The target was a bacterial recombinase family protein.

Target sequence: AMKDIGYIRVSTEEQATQGVSLDAQKAKLEAYAGLYDIELVDIVIDAGQSAKSIERPGLQKALGMLDSGEVEAMVIVKLDRLTRSVKDLDWLLENFFADKFSLMS

Starting minibinder sequence: DDDDDVVVLPKTETERSDTLKYHILEFLMDKVKNNPDMSDVDRRRMLRILRAVESGVGTNPKVGTLLRKTYREVLQ

Computed backbone of the complex, before any changes:
């Protein structure tokens, strides 16, 4: 089975909002893994964290697991969980994820 | 776009990455739509380019290069 790392980020404001809560994000990731027979090695959480910096401890742990080969992919509920910055998204795609611009395959 | 699909970000290129480009395009279109420093003319032009990039997915071998150029020139 494929091994993935789940990543969740919730800002302080989002913790009170239904649909973006920690529990809602976790349920979505677990449902995805069950549907596609994927092993979620862990679900790493950055609670009370804004998307303004990629130096968040949960994100850095998940990126480390990708880099080491412990997992094959990261799964998140939306790209804004990863970052709200086009510059940071570009950097992450270039340095950690293969399909940054392979739109033709 | 109200979808319940998760975003899969694989380390290596596989079939699992087939939907990632559409999530990236949505992200970029949102940034263009909500950029307060962009003139209305430039905004419409950039959205037209991003929509053309989206329609070329799977048929145009230069779509990825155009997408990268678009966001580097406008959004970074």
């Amino acid at each position: 089975a494929m091994k993935d790392i789940g990543y969740i980020r919730v800002s302080t404001e989002e913790q009170a909002t239904q649909g973006v809560s920690l529990d809602a994000q976790k349920a979505k990731l677990e449902a995805y893994a069950g549907l596609y027979d994927i092993e979620l090695v862990d679900i790493v959480i950055d609670a009370g964290q804004s998307a303004k910096s990629i130096e968040r401890p949960g994100l850095q742990k998940a990126l480390g697991m990708l880099d080491s080969g412990e997992v094959e992919a990261m799964v998140i509920v939306k790209l804004d969980r990863l970052t709200r910055s086009v510059k940071d998204l570009d950097w992450l795609l270039e340095n950690f994820f293969a399909d940054k611009f392979s739109l033709m395959s | 776009d109200d979808d319940d699909d998760v975003v899969v970000l694989p380390k290596t290129e596989t079939e699992r990455s087939d939907t990632l480009k559409y999530h990236i395009l949505e992200f970029l279109m949102d940034k263009v739509k909500n950029n307060p420093d962009m003139s209305d003319v430039d905004r419409r032009r950039m959205l037209r380019i991003l929509r053309a990039v989206e329609s070329g997915v799977g048929t145009n071998p230069k779509v990825g290069t155009l997408l990268r150029k678009t966001y580097r020139e406008v959004l970074q």

All structures and outcomes were computed, with each effect judged by comparing predicted interfaces rather than by measurement.

The binder mutations L9Q, G58D and P61V were predicted to strongly disfavor complex formation, and no reliable pose emerged. L9, on the binder's strand, had hydrogen-bonded through its backbone to target M74 and packed against M74, I76 and F97, a greasy patch that probably suited glutamine poorly. G58 had bonded to the backbone of target L103, while P61 only grazed the target.

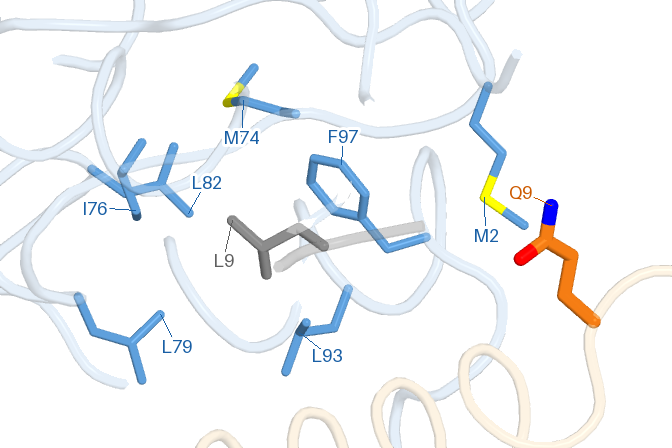
L9Q overlaid on the earlier pose near target M74, I76 and F97, with the old side chain gray, the new one orange and target residues blue. Each close-up shows one of several predicted models, with close polar atoms joined by dashes; only those that persist from model to model count as bonds in the text.

The next mutant, R16Q/F27V/Y71L, greatly hurt predicted binding and could not be placed with confidence. Binder R16 had formed a salt bridge with target D4, F27 had rested against target L79, V86 and L89, and Y71 had hydrogen-bonded to target D90. The replacements removed a charge, a large ring and a hydroxyl, and any of these losses could have mattered.

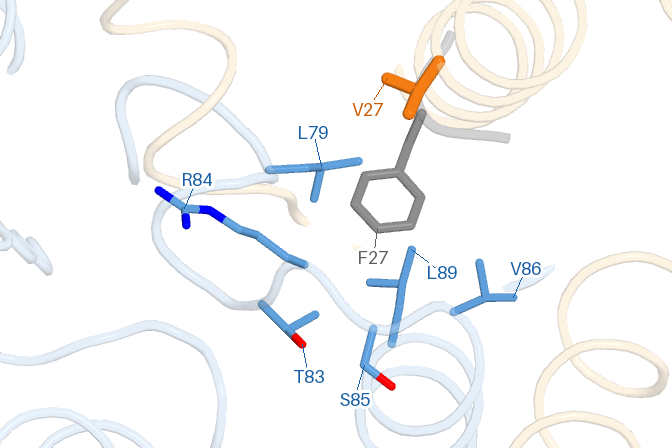
F27V overlaid on the earlier pose near target L79, V86 and L89.

With G56A, N60F and R68Y, the modelled complex was about as stable as before. The original residues had touched the target lightly at most, and their replacements made no lasting contact. The starting design was retained.

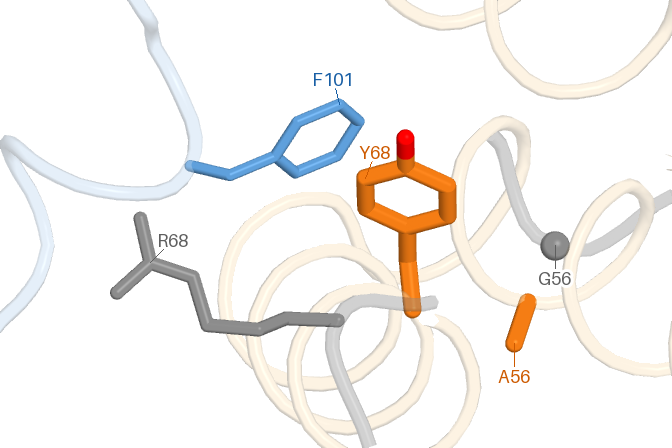
R68Y and G56A near target F101, with the old binder overlaid on the new pose.

For G58A/L75H, predicted affinity was essentially level. Binder position 58 lost its backbone bond to target L103, and position 75 its packing against target V86, suggesting that neither contact was essential.

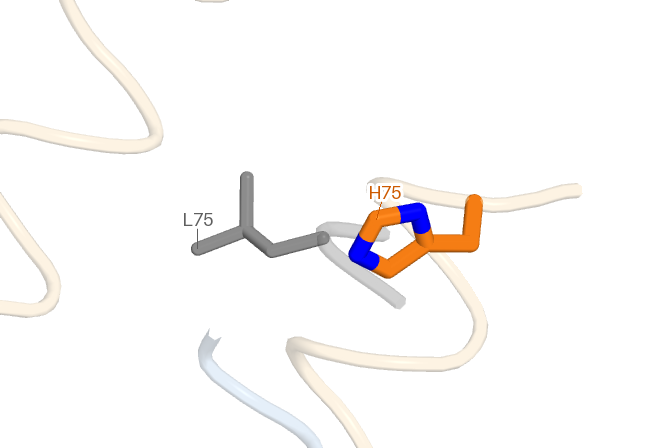
L75H, with the old binder overlaid on the new pose and no target residue close enough to draw.

V74I and L75A together likely favored complex formation, and this mutant became the best design so far. In the binder's third helix, I74 reached target V86, which valine had not steadily done, while A75 kept contact with V86 and added K87. Enlarging one hydrophobic side chain and trimming its neighbor may have seated the helix better.

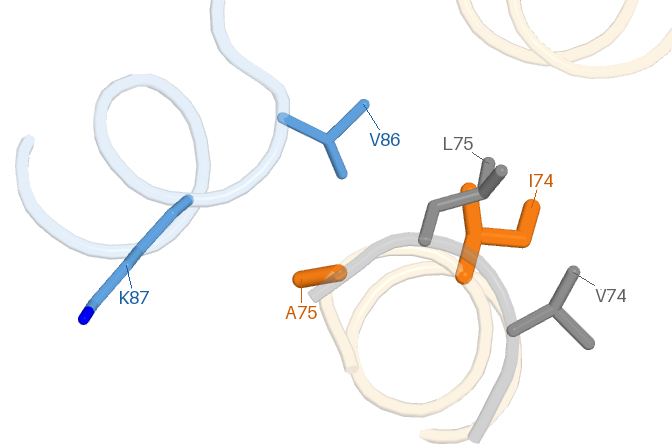
L75A and V74I beside target V86 and K87.

Adding F27K, K31G and R72E severely hurt predicted binding, leaving no credible pose. Lysine put a charge where binder F27 had met target L79, V86 and L89, and glycine removed the side chain that had bonded to the backbone of target R84. Binder R72 had formed salt bridges with target D90 and E94, which would be expected to repel glutamate.

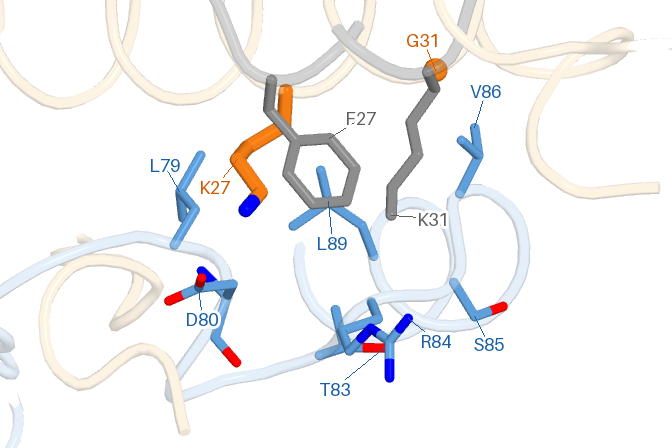
F27K and K31G overlaid on the earlier pose near target L79, R84, V86 and L89.

Once the binder acquired L9Q, R16K and I74L, the modelled complex was far less stable and took a different pose. Q9 left the target's M74/I76/F97 patch, and L74 merely brushed target V86. Although still positive, K16 kept none of arginine's contacts with target M2, D4 and Y32.

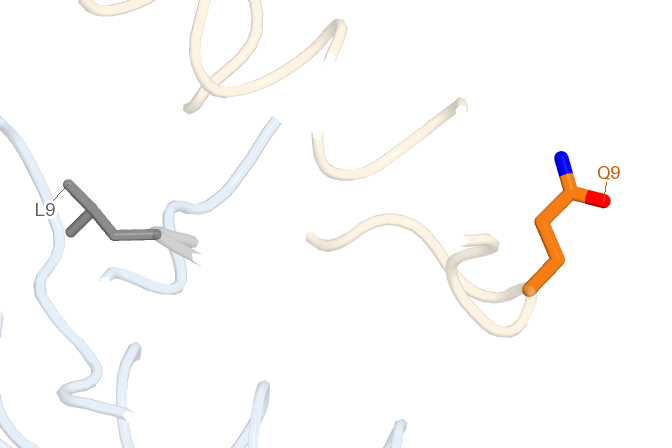
L9Q, with the old binder overlaid on the new pose and no target residue close enough to draw.

The mutant V6P/E13D/Y71M showed little change in predicted affinity and was not kept. Binder P6 added target K28 and V75 to valine's contacts with L29 and Y32, and D13 formed a salt bridge with target K100. M71 gave up tyrosine's packing on target D90, L93 and F101, so gains and losses may have canceled.

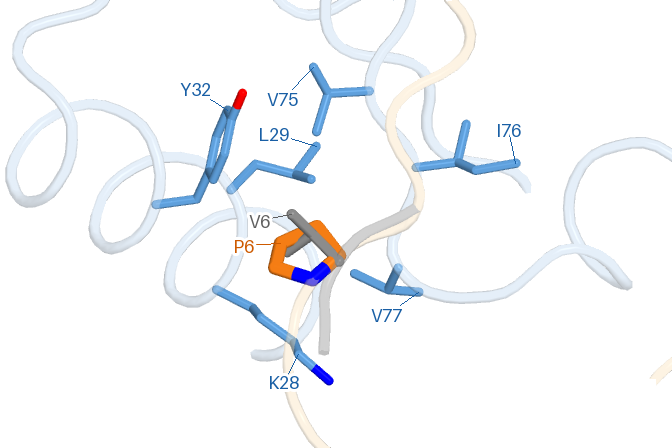
V6P beside target K28, L29, Y32 and V75.

V7K and K21A were predicted to weigh heavily against complex formation. Binder K7 kept its backbone bond to target I76 but lost valine's contact with L79, whereas position 21 had little contact to lose. Lysine may have been a poor match both for the strand, which valine favors, and for the neighboring target K78.

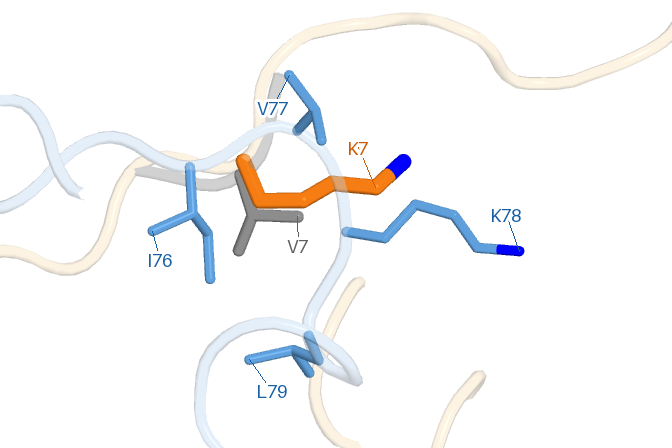
V7K beside target I76, K78 and L79.

The pair P10S/R72H hurt predicted binding. Binder S10 preserved the backbone bond to target A98, but adjacent K11 lost bonds to target L66 and E72, perhaps because the strand missed proline's rigidity. Histidine, shorter than arginine and mostly neutral, lost the salt bridges to target D90 and E94.

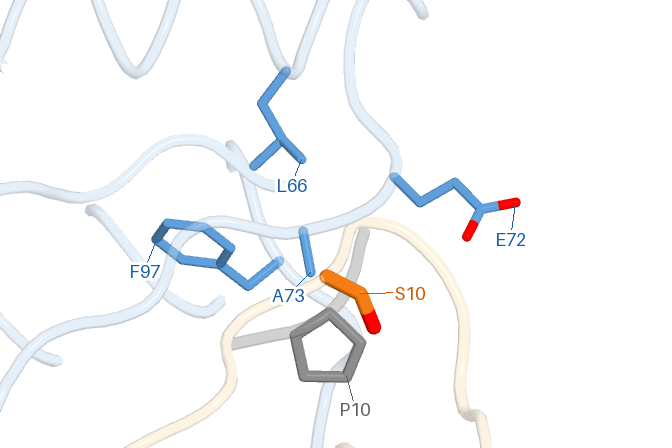
P10S near target L66, E72, A73 and F97.

With L9F, K62L and A75M, the complex was predicted to be less stable. Binder F9 kept leucine's contacts and also reached target L79 and L82, while binder V7 lost L79, hinting at crowding. M75 met the same target residues as alanine, and position 62 stayed out of contact.

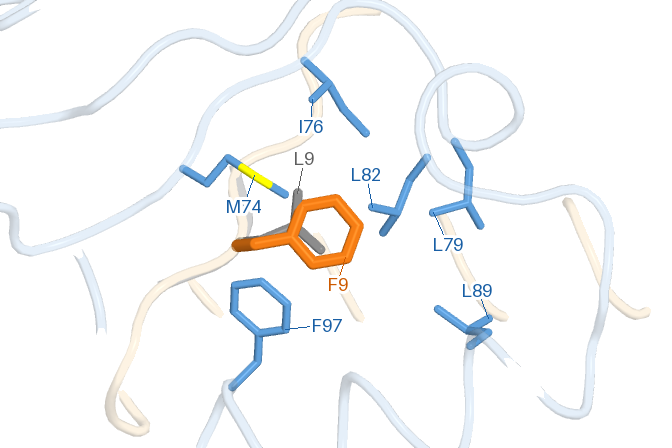
L9F among target M74, I76, L79, L82 and F97.

T12N, K62D and R72K brought a loss of predicted affinity. Binder N12 no longer packed on target D99, and D62 made no steady contact. K72 kept the salt bridge to target D90 but not E94, possibly because lysine lacks arginine's reach and broad charged tip.

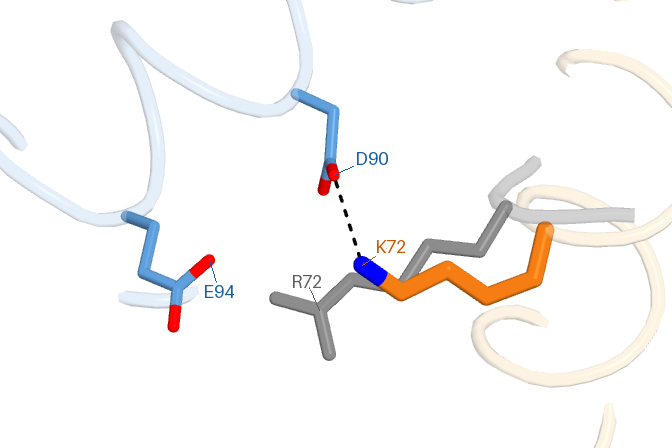
R72K beside target D90 and E94.

E13Y and A75E likely left complex formation largely unaffected, and neither was carried forward. The pose shifted, with binder Y13 packing on target K100 and M104, and E75 leaving target V86 and K87. Backbone bonds from binder P10 and K11 to the target's A98–D99 loop disappeared, perhaps offsetting the new packing.

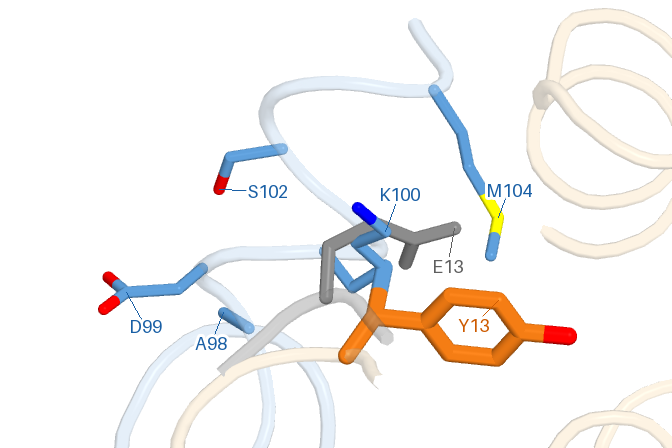
E13Y near target K100 and M104.

The combination L9E/P10Q/K62L badly hurt predicted binding and gave no trustworthy pose. Glutamate replaced the binder leucine that had faced target M74, I76 and F97, where burying a charge would probably be costly. Glutamine also removed the proline at the end of the binder's strand.

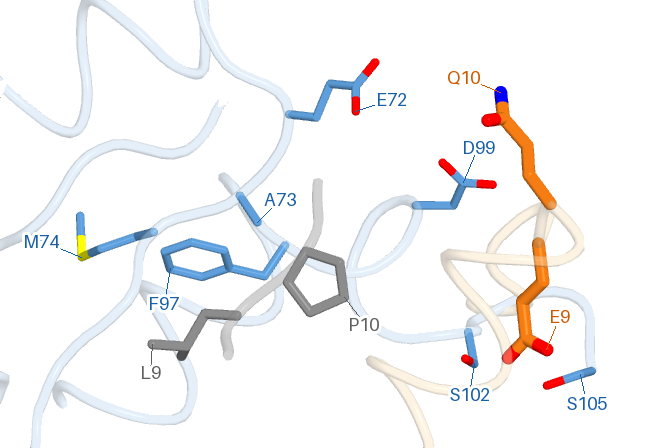
L9E and P10Q overlaid on the earlier pose near target A73, M74 and F97.

When the binder carried D2Y, V6F and V7M, the modelled complex was much less stable. Binder F6 traded target L29 for Y36 while keeping Y32, M7 retained valine's contacts, and Y2 found no partner. Binder V8 lost target V75, but these modest changes did not explain so large a drop.

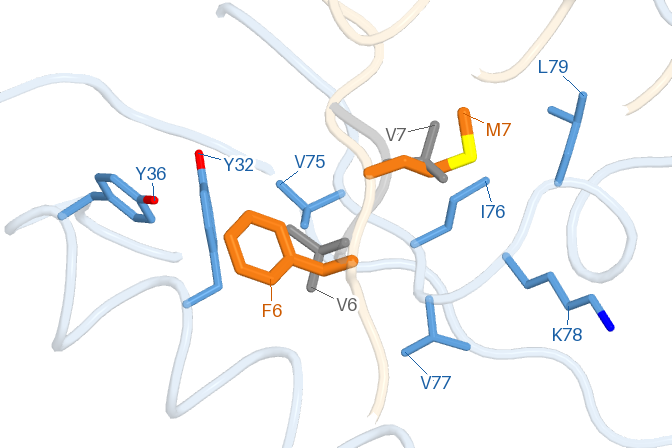
V7M and V6F near target Y32, Y36, I76 and L79.

For V6P/L20F, predicted affinity fell. Binder P6 again added target K28, while F20 packed against target L93, F97, K100 and F101, a surface leucine had only skimmed. Since V6P had been tolerated in other company, the bulky ring was a plausible cause, though the contacts revealed no clear defect.

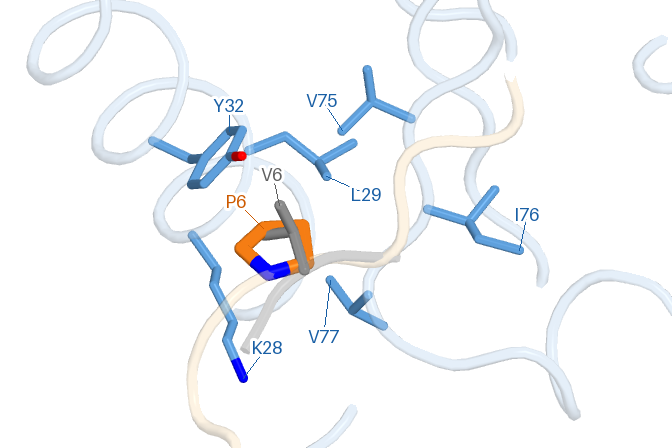
V6P beside target K28, L29 and Y32.

D4E, I24V and A75L likely disfavored complex formation. Binder E4 made no steady contact, the smaller V24 still met target L93 and F101, and L75 still met target V86 and K87. Binder L67 and R68 lost target F101, however, suggesting that the third helix sat less snugly.

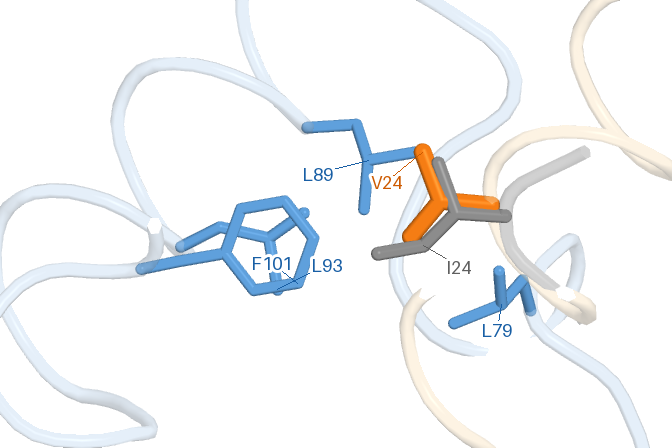
I24V near target L93 and F101.

The mutant V6W/L28M/Y71M helped predicted binding and became the best design so far. Binder W6 gave up target L29 and packed on Y32, L35 and Y36, an aromatic and hydrophobic surface plausibly suited to its broad ring. M28 lost target V86 and M71 made no steady contact, while R45 in the binder's second helix came against target V86 and K87. No single mutation could be credited.

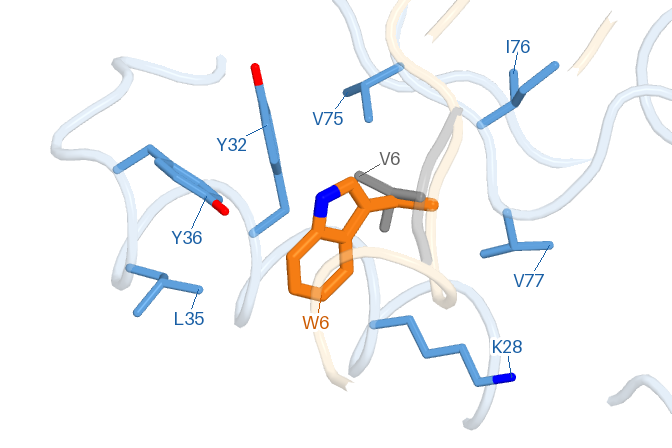
V6W beside target Y32, L35 and Y36.

This mutant was the best overall. It carried V6W, L28M, Y71M, V74I and L75A, and its confidently modelled complex was predicted to be far more favorable than the starting one.

Final sequence: DDDDDWVVLPKTETERSDTLKYHILEFMMDKVKNNPDMSDVDRRRMLRILRAVESGVGTNPKVGTLLRKTMREIAQ

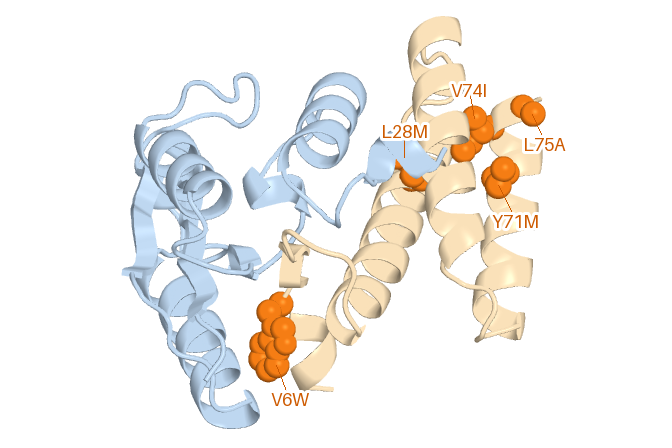
The final complex, with the target pale blue, the binder pale orange and the side chains changed from the start as orange spheres.

The predictions favored a binder strand paired with target M74–I76, with hydrophobic V7 and L9 against the target, P10 and K11 bonding to nearby loops, and W6 on the target's tyrosine-bearing helix. In the binder's first helix, they favored R16 for target D4 and Y32, and nonpolar I24 and aromatic F27 for the surface formed by target L79, L89, L93 and F101.

The target's V86–F101 stretch accepted more than one arrangement. The binder's third helix covered it in earlier models, with R72 beside target D90. In the final model the second helix did so, with M46 on target V86, R48 paired with target D90, and A52 and V53 on target F101. Both offered hydrophobic packing and an arginine for the acid.

Although mutations were always tested in groups, the predictions argued against polar or charged residues at binder position 9 and against replacing V7, P10, R16, F27 or R72. Extra bulk at positions 9 and 20 added contacts, yet those mutants were predicted to bind less well.